The target is a FkbM-type methyltransferase domain protein from the Nostocales, and the binder was a minibinder of 63 residues. All structures were modeled, so every effect on binding should be read as a prediction, not a measurement.

Target sequence: MFHKYNYDLVRHPIADLAFMSYGINKVFDVGANVGQYAERQISLGYTGQIISFEPISSVFTELEKNARSYTKWKVLNCGLGNYDGEAVINISKSSEFSSLLKPTPFLNQMYPNSVSTVQEKIKIHKFDSLFNEYYQPGDKVFLKIDTEGYEKDVLAGAINSLEHISGLQLELSFKEHYQGELLFMNMVNFLLEKGFTLVALTPLYHNLKSGNILKADGIFWRL

Starting binder: MRAEKFETEKYELYAAEQLDYVQVAVVDKKTNDLKLFYYGEEYLTVDFSDIVKEVLEKLKEME

Predicted starting complex, target first:
Amino acid sequence: MFHKYNYDLVRHPIADLAFMSYGINKVFDVGANVGQYAERQISLGYTGQIISFEPISSVFTELEKNARSYTKWKVLNCGLGNYDGEAVINISKSSEFSSLLKPTPFLNQMYPNSVSTVQEKIKIHKFDSLFNEYYQPGDKVFLKIDTEGYEKDVLAGAINSLEHISGLQLELSFKEHYQGELLFMNMVNFLLEKGFTLVALTPLYHNLKSGNILKADGIFWRL
Amino acid sequence: MRAEKFETEKYELYAAEQLDYVQVAVVDKKTNDLKLFYYGEEYLTVDFSDIVKEVLEKLKEME
């Protein structure tokens, strides 16, 4: 037996190039940060509409600045969740760990910069409450969610819109990093029941001692 | 592009075809630990059930 099953992988371009094959013309970028996901799709040839959501005001200011160069790129200073209203987001020492959920002791011990330091009041909306403003029949929609444990709540607020989503990408957790976040098997089973198929998993974070994968990006399509 | 879920008593397995390889993701149902297996271009024409069988044999050897 001389087949290979350990490779160096070109993770990045393969997953993103599927947009052309599926004809994606509308991207919702939830938890956009400074817009790096959207900028990457544009640099790889995406020419459709982008709607980005970023709840933290200081981060949103930079997102808004970056979005000025693209007329098809709209940005909103809000988070998405399972209701319309206000919420309080926990801002960590390193902002990439900021979340609407509180960090667990595991996350704080593994990454001390994940410790929450300040809070900010933010606007929050259901995806369902906003979807019809941006959706036209015939659109091929991709939904990207990167909300540090709040993915299940974003999806709960999107229940009525999911049937119109062609593909989605979200971070999947294999250990609880934020209190109450949904883990891999339950999240994947939910999406499978909604008609999506898991087509790619890209590791993001590892336990530095054991090597176990703690989080991965999952890409799902309706096949 | 092919993608398919497999399940055993111990594992959930997700096989998916990429541009020039097949990825098999394996999640232990008890521990939630993820392992990834990658099969090169020559496996793009191989039935996923055969690839998964090979992955399961490898997993048994690692125990």
């Amino acid at each position: 037996m001389f087949h290979k099953y350990n490779y160096d992988l070109v993770r990045h371009p393969i997953a993103d190039l599927a947009f052309m094959s599926y004809g994606i013309n509308k991207v919702f970028d939830v938890g956009a940060n400074v817009g790096q996901y959207a900028e990457r799709q544009i640099s790889l040839g995406y020419t459709g509409q982008i709607i980005s959501f970023e709840p933290i005001s200081s981060v949103f200011t930079e997102l808004e600045k970056n979005a000025r160069s693209y007329t098809k790129w709209k940005v909103l200073n809000c988070g998405l969740g399972n209701y319309d209203g206000e919420a309080v987001i926990n801002i960590s020492k390193s902002s990439e760990f900021s979340s609407l959920l509180k960090p667990t002791p595991f996350l704080n011990q593994m990454y001390p910069n994940s410790v929450s330091t300040v809070q900010e009041k933010i606007k929050i909306h259901k995806f369902d409450s906003l979807f019809n403003e941006y959706y036209q029949p015939g659109d091929k929609v991709f939904l990207k969610i990167d909300t540090e444990g709040y993915e299940k709540d974003v999806l709960a607020g999107a229940i009525n819109s999911l049937e119109h989503i062609s593909g989605l990408q979200l971070e999947l957790s294999f250990k609880e990093h934020y209190q109450g976040e949904l883990l891999f098997m339950n999240m994947v089973n939910f999406l499978l029941e909604k008609g999506f198929t898991l087509v790619a998993l890209t590791p993001l974070y590892h336990n530095l001692k054991s090597g176990n994968i703690l989080k991965a990006d999952g890409i799902f399509w309706r096949l | 592009m092919r993608a398919e879920k497999f399940e055993t008593e111990k594992y959930e397995l997700y096989a998916a075809e990429q541009l020039d390889y097949v990825q098999v993701a394996v999640v232990d149902k008890k521990t939630n630990d993820l392992k990834l297996f990658y099969y090169g271009e020559e496996y793009l024409t191989v039935d996923f059930s055969d690839i998964v069988k090979e992955v399961l044999e490898k997993l048994k050897e690692m125990e």

The site was largely hydrophobic. The target contributed Ile14, Phe184, Met185 and Val188 from helices, Leu198, Val199, Leu201 and Pro203 from a strand, and Phe174 and Ile213 from loops. The binder met it mainly with its own strands. Each design was built from and compared with the best so far, the incumbent.

## Design 1: position 34

The first swap was leucine 34 to isoleucine, in the binder's fourth strand, where the leucine lay against target Phe174, Leu201 and Ile213. Predicted binding was far weaker, and the starting design stayed. No reliable bound arrangement emerged. Isoleucine branches nearer the backbone, a shape that may have fitted poorly among these particular neighbors.

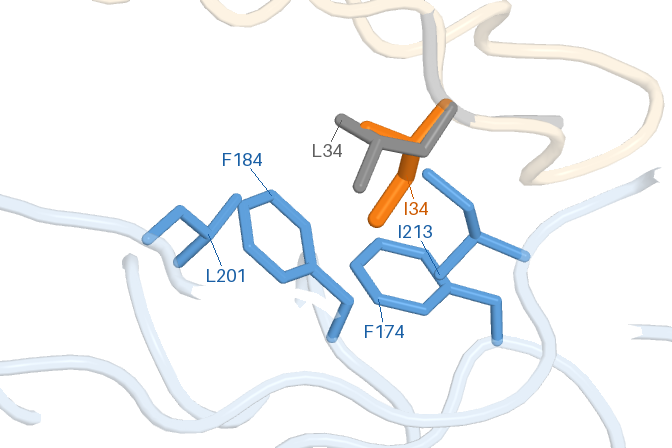
Leucine 34 (gray) to isoleucine (orange), overlaid on the earlier pose, with target Phe174, Phe184, Leu201 and Ile213 in blue. Each close-up shows one of several predicted models, with close polar atoms joined by dashes; the text counts only contacts that most of the models share.

## Design 2: position 27

Valine 27 to phenylalanine enlarged a third-strand residue that touched target Phe184 and Met185. This design ranked far worse and was dropped. Its placement on the target was uncertain; perhaps this version of the interface could not accommodate the ring.

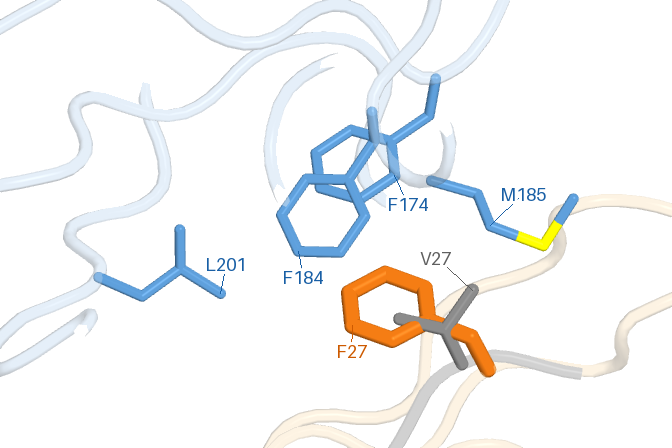
Valine 27 to phenylalanine, with target Phe174, Phe184, Met185 and Leu201.

## Design 3: position 14

Tyrosine 14 to phenylalanine removed a hydroxyl from a second-strand ring resting on target Phe184, Val188 and Leu198. Computed binding went up, making this the incumbent. The ring kept the same partners, while binder Met1 lost touch with target Tyr22. Burying a hydroxyl without a hydrogen-bond partner costs energy, so the plain ring probably suited this greasy patch better.

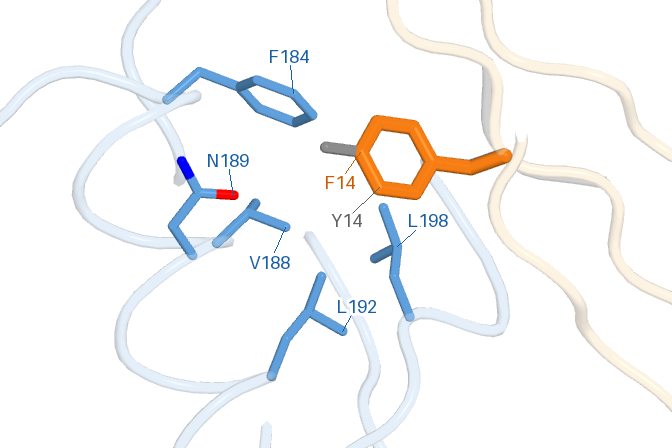
Tyrosine 14 to phenylalanine, with target Phe184, Val188 and Leu198.

## Design 4: position 18

Glutamine 18 to tyrosine altered a binder loop residue that hydrogen-bonded to the backbone of target Val199. The swap was predicted to destabilize the complex severely and was not kept. Yet the tyrosine touched target Ile14, Val199 and Ala200 and hydrogen-bonded to the backbone of the latter two. These contacts did not explain the loss.

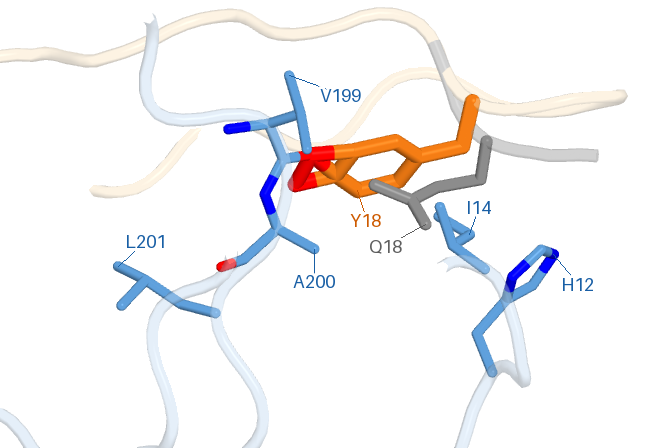
Glutamine 18 to tyrosine, with target Ile14, Val199 and Ala200.

## Design 5: position 18

Glutamine 18 to asparagine shortened the side chain that reached the target's Val199 backbone. Computed binding fell sharply, so glutamine stayed. Asn18 touched only target Ile14, and the binder shifted. Its Tyr21 took over the Val199 hydrogen bond and met Ile14, its Asn32 bonded to the target's Met185 backbone, and its Leu36 left target Pro203. Since a larger residue also fared badly, glutamine's particular reach and flexibility may have mattered.

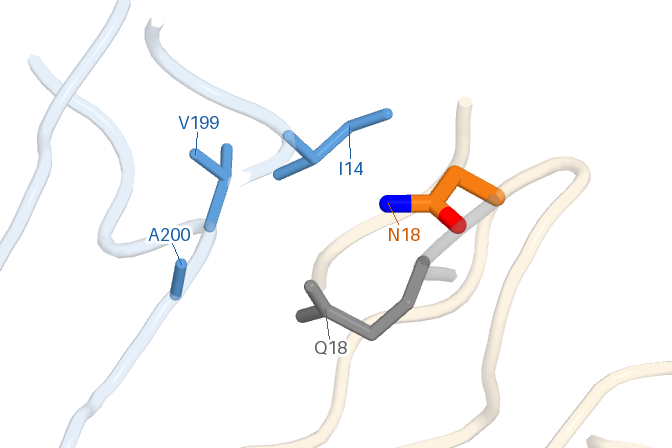
Glutamine 18 to asparagine, with target Ile14, Val199 and Ala200.

## Design 6: positions 3, 16 and 18

This design combined alanine 3 to phenylalanine, alanine 16 to proline and glutamine 18 to isoleucine. Ala3 had grazed the target around Val199 and Leu223, Ala16 had rested on Val199, and Gln18 had bonded to its backbone. The combination ranked far worse and was discarded, with no dependable pose. Proline can disrupt a strand and isoleucine's side chain cannot hydrogen-bond, but no single swap could be blamed.

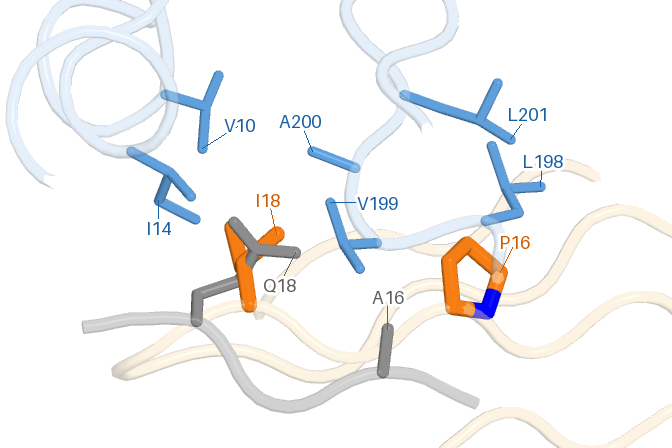
Glutamine 18 to isoleucine and alanine 16 to proline, with target Ile14, Val199 and Ala200.

## Design 7: positions 5, 12 and 33

The swaps were lysine 5 to arginine, glutamate 12 to arginine and aspartate 33 to asparagine. On the target, Lys5 had brushed Asn189 and Leu192, Glu12 had touched Met185, and Asp33 had hydrogen-bonded to Asn212. Predicted binding was much weaker, leaving the incumbent in place. The model found no convincing complex. The added positive charge might have contributed, though the swaps were not separated.

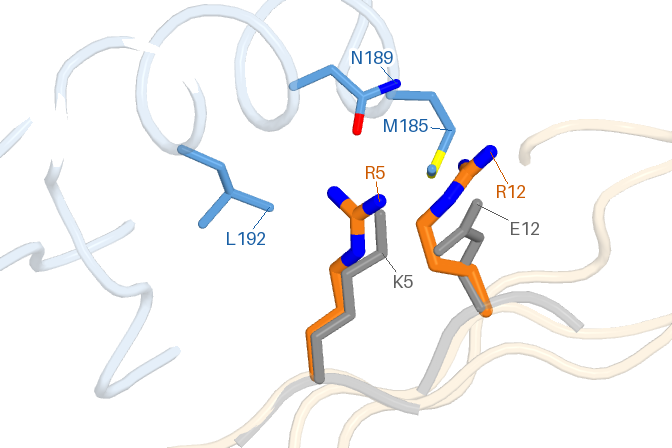
Lysine 5 and glutamate 12 to arginine, overlaid on the earlier pose, with target Met185, Asn189 and Leu192.

## Design 8: position 12

Glutamate 12 to aspartate trimmed a second-strand side chain lying against target Met185. Computed binding went down, and glutamate was retained. Aspartate still touched Met185, so the contacts offered little explanation. The shorter chain possibly gave the methionine less nonpolar surface to lean on.

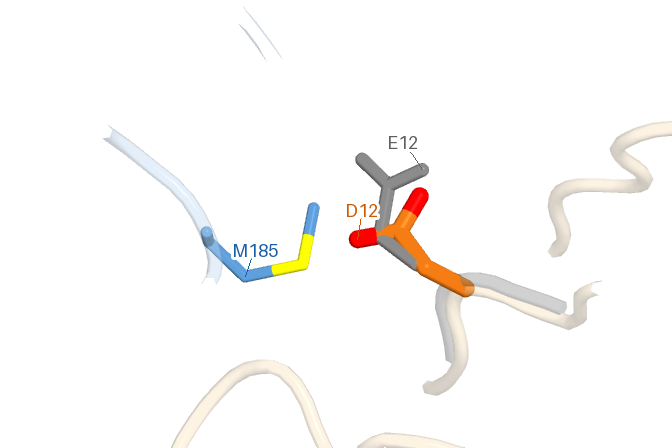
Glutamate 12 to aspartate, with target Met185.

## Design 9: position 27

Valine 27 to phenylalanine, beside target Phe184 and Met185, was now made in a binder carrying Phe14. The swap was predicted to stabilize the complex, and this became the incumbent. The ring kept valine's partners and also reached target Phe174, plausibly filling out an aromatic cluster. Only the hydroxyl at binder position 14 distinguished this from design 2, suggesting that the two positions, which shared target Phe184, were coupled.

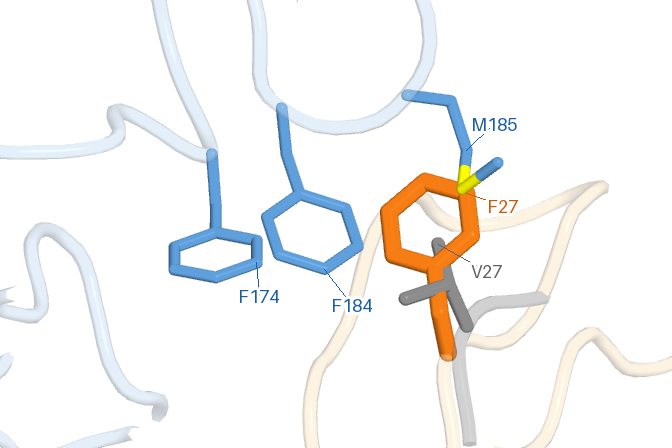
Valine 27 to phenylalanine, with target Phe174, Phe184 and Met185.

## Design 10: position 12

Glutamate 12 to asparagine put a short, neutral amide where the acid had met target Met185. The design ranked far below the incumbent and was set aside. Without a trustworthy pose the cause was unclear, although, as with aspartate, shortening may have been costly in this setting.

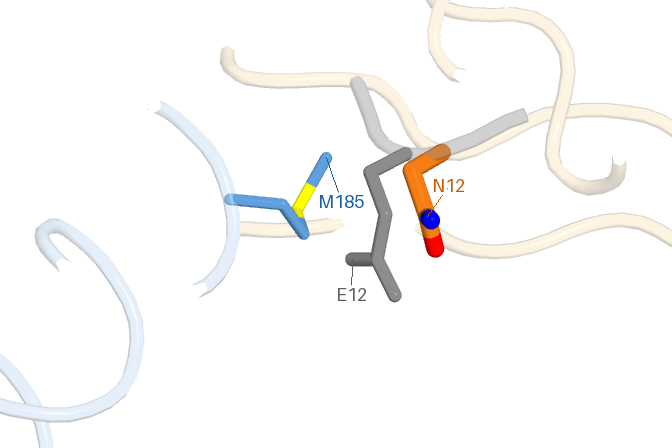
Glutamate 12 to asparagine, with target Met185.

## Design 11: position 36

Leucine 36 to lysine changed a fourth-strand residue nestled against target Pro203 and Ile213. Computed binding dropped steeply, so leucine remained. The binder had no well-defined placement, likely because these nonpolar partners offered nothing to compensate a charge.

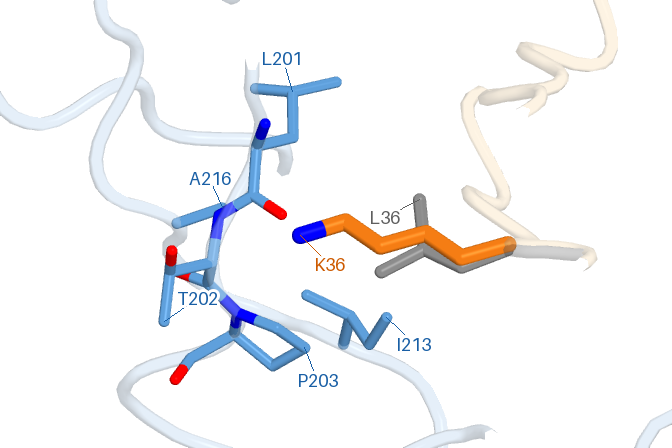
Leucine 36 to lysine, overlaid on the earlier pose, with target Leu201, Pro203 and Ile213.

## Design 12: position 3

Alanine 3 to leucine added bulk in the first strand, where the alanine had only skimmed target Thr197, Leu198, Val199 and Leu223. Predicted binding was far weaker, and the swap was dropped. No credible pose resulted. Alanine's light contact may have reflected a tight space and not an empty pocket.

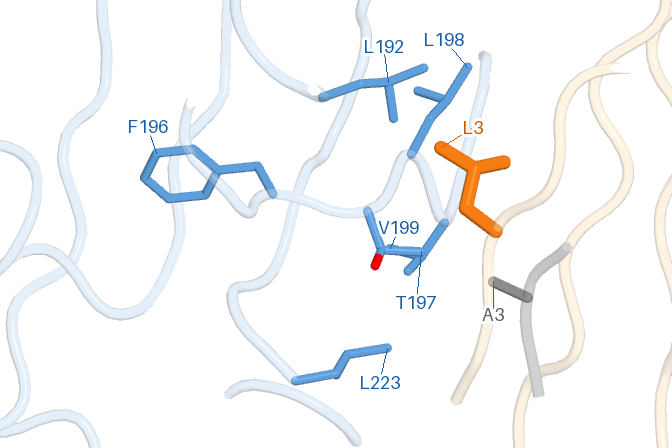
Alanine 3 to leucine, with target Thr197, Leu198, Val199 and Leu223.

## Design 13: positions 12, 34 and 55

Glutamate 12 to asparagine came together with leucine 34 to isoleucine and valine 55 to threonine. Glu12 had touched target Met185, Leu34 had met target Phe174, Leu201 and Ile213, and Val55, in the binder's helix, had no lasting target contact. The design ranked better, and all three swaps entered the incumbent.

Asn12 still touched Met185, Thr55 stayed clear of the target, and Ile34 added target Phe184 to leucine's partners. Binder Lys5 and Gln23 stopped resting on target Leu192 and Leu201, respectively. Asn12 and Ile34 had each fared badly alone in earlier binders, so their value apparently depended on context, and this design could not apportion the credit.

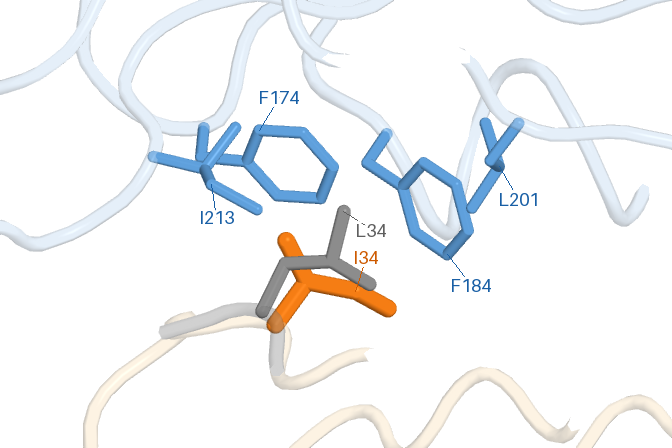
Leucine 34 to isoleucine, with target Phe174, Phe184, Leu201 and Ile213.

## Design 14: positions 3, 27 and 32

Here the swaps were alanine 3 to valine, phenylalanine 27 to leucine and asparagine 32 to aspartate. On the target, Ala3 had contacted Val199, Phe27 had covered Phe174, Phe184 and Met185, and Asn32 had grazed Phe174, Lys175 and Leu183. Together they were predicted to destabilize the complex greatly, and none was kept. The pose was unresolved. Crowding at position 3 and loss of the ring were both plausible, unseparated causes.

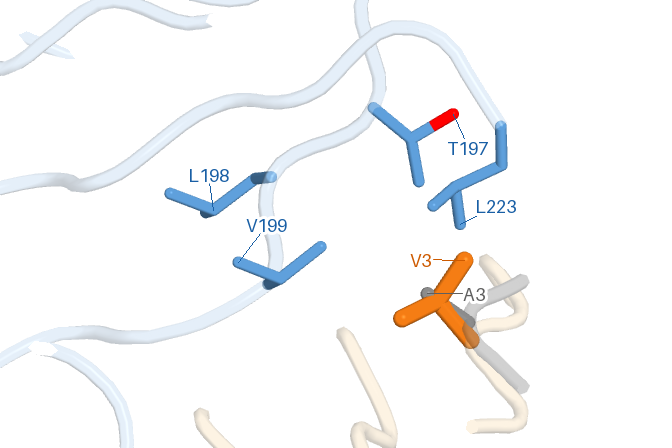
Alanine 3 to valine, with target Thr197, Leu198, Val199 and Leu223.

## Design 15: position 14

Phenylalanine 14 to valine shrank the residue seated among target Phe184, Met185, Val188 and Leu198. Computed binding went far down, and the incumbent held. No reliable complex was modeled. Valine was probably too small to span the patch, which seemed to need bulk as well as nonpolar character.

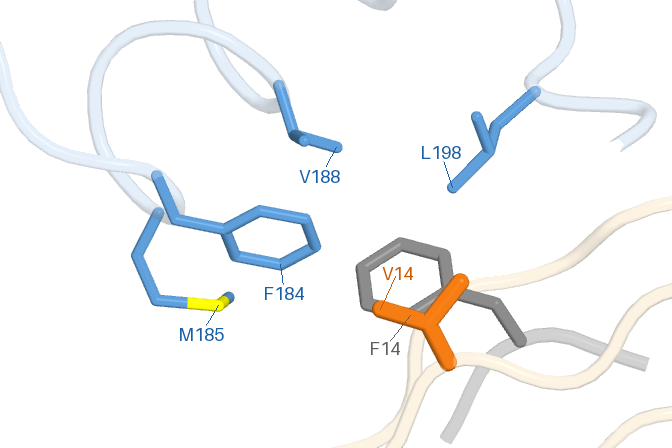
Phenylalanine 14 to valine, with target Phe184, Met185, Val188 and Leu198.

## Design 16: positions 5, 34 and 38

This design joined lysine 5 to proline, isoleucine 34 to leucine and tyrosine 38 to tryptophan. Lys5 had lightly touched target Asn189 and Leu192, Ile34 had sat among target Phe174, Phe184, Leu201 and Ile213, and Tyr38 had brushed target Leu201. It ranked much worse and was discarded. Its docking was uncertain, and a proline within a strand was only one possible cause.

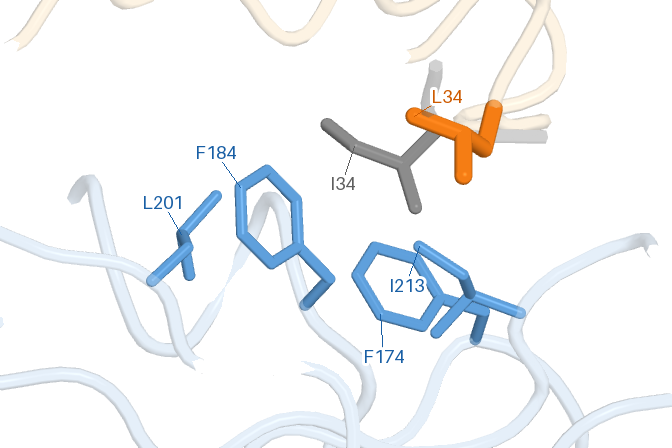
Isoleucine 34 to leucine, with target Phe174, Phe184, Leu201 and Ile213.

## Design 17: position 34

Isoleucine 34 to leucine was made alone, at the contact with target Phe174, Phe184, Leu201 and Ile213. Predicted binding was far weaker, so isoleucine stayed. The model again gave no dependable pose. This isolated Ile34 as important in the incumbent, possibly through its reach to Phe184. Design 1 had shown the opposite preference, so the better shape appeared to depend on the rest of the binder.

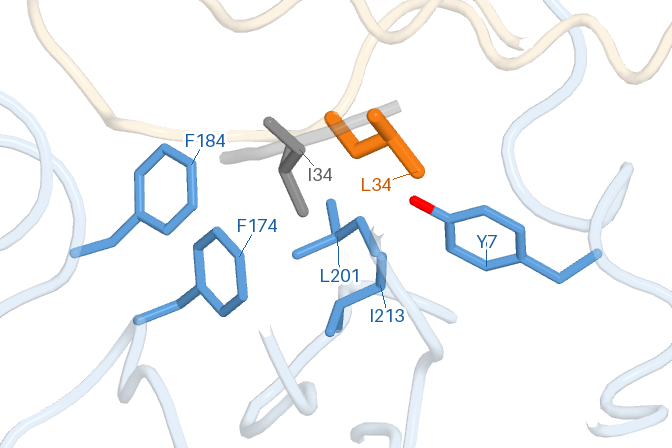
Isoleucine 34 to leucine, with target Phe174, Phe184, Leu201 and Ile213.

## What the predictions favored

Design 13 was the best overall and ranked far better than the start, with a confidently modeled interface. It carried Asn12, Phe14, Phe27, Ile34 and Thr55.

Final binder: MRAEKFETEKYNLFAAEQLDYVQVAVFDKKTNDIKLFYYGEEYLTVDFSDIVKETLEKLKEME

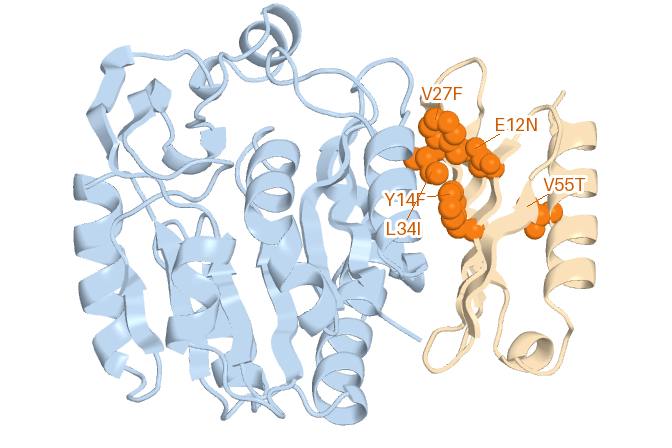
The final complex, with the target in pale blue, the binder in pale orange and the side chains that differed from the start as orange spheres.

The predictions favored a hydrophobic cluster around target Phe184: phenylalanine at binder position 14, a second phenylalanine at 27 once the first was present, and isoleucine at 34 in the final combination. Binder Leu36 extended this surface over target Leu201, Pro203 and Ile213. Alongside it, binder Gln18 and Gln23 hydrogen-bonded to the target backbone at Val199 and Leu201, and binder Asp33 formed a salt bridge with target Lys175, although only Gln18 of these was tested alone.

The predictions disfavored a hydroxyl or a small side chain at binder position 14, a positive charge at 36, added bulk at 3, and every replacement tried for Gln18. Shortening position 12 was tolerated only in combination. The choices at 12, 27 and 34 were best judged together with their neighbors, since the same swap could lower computed binding in one binder and belong to an improvement in another.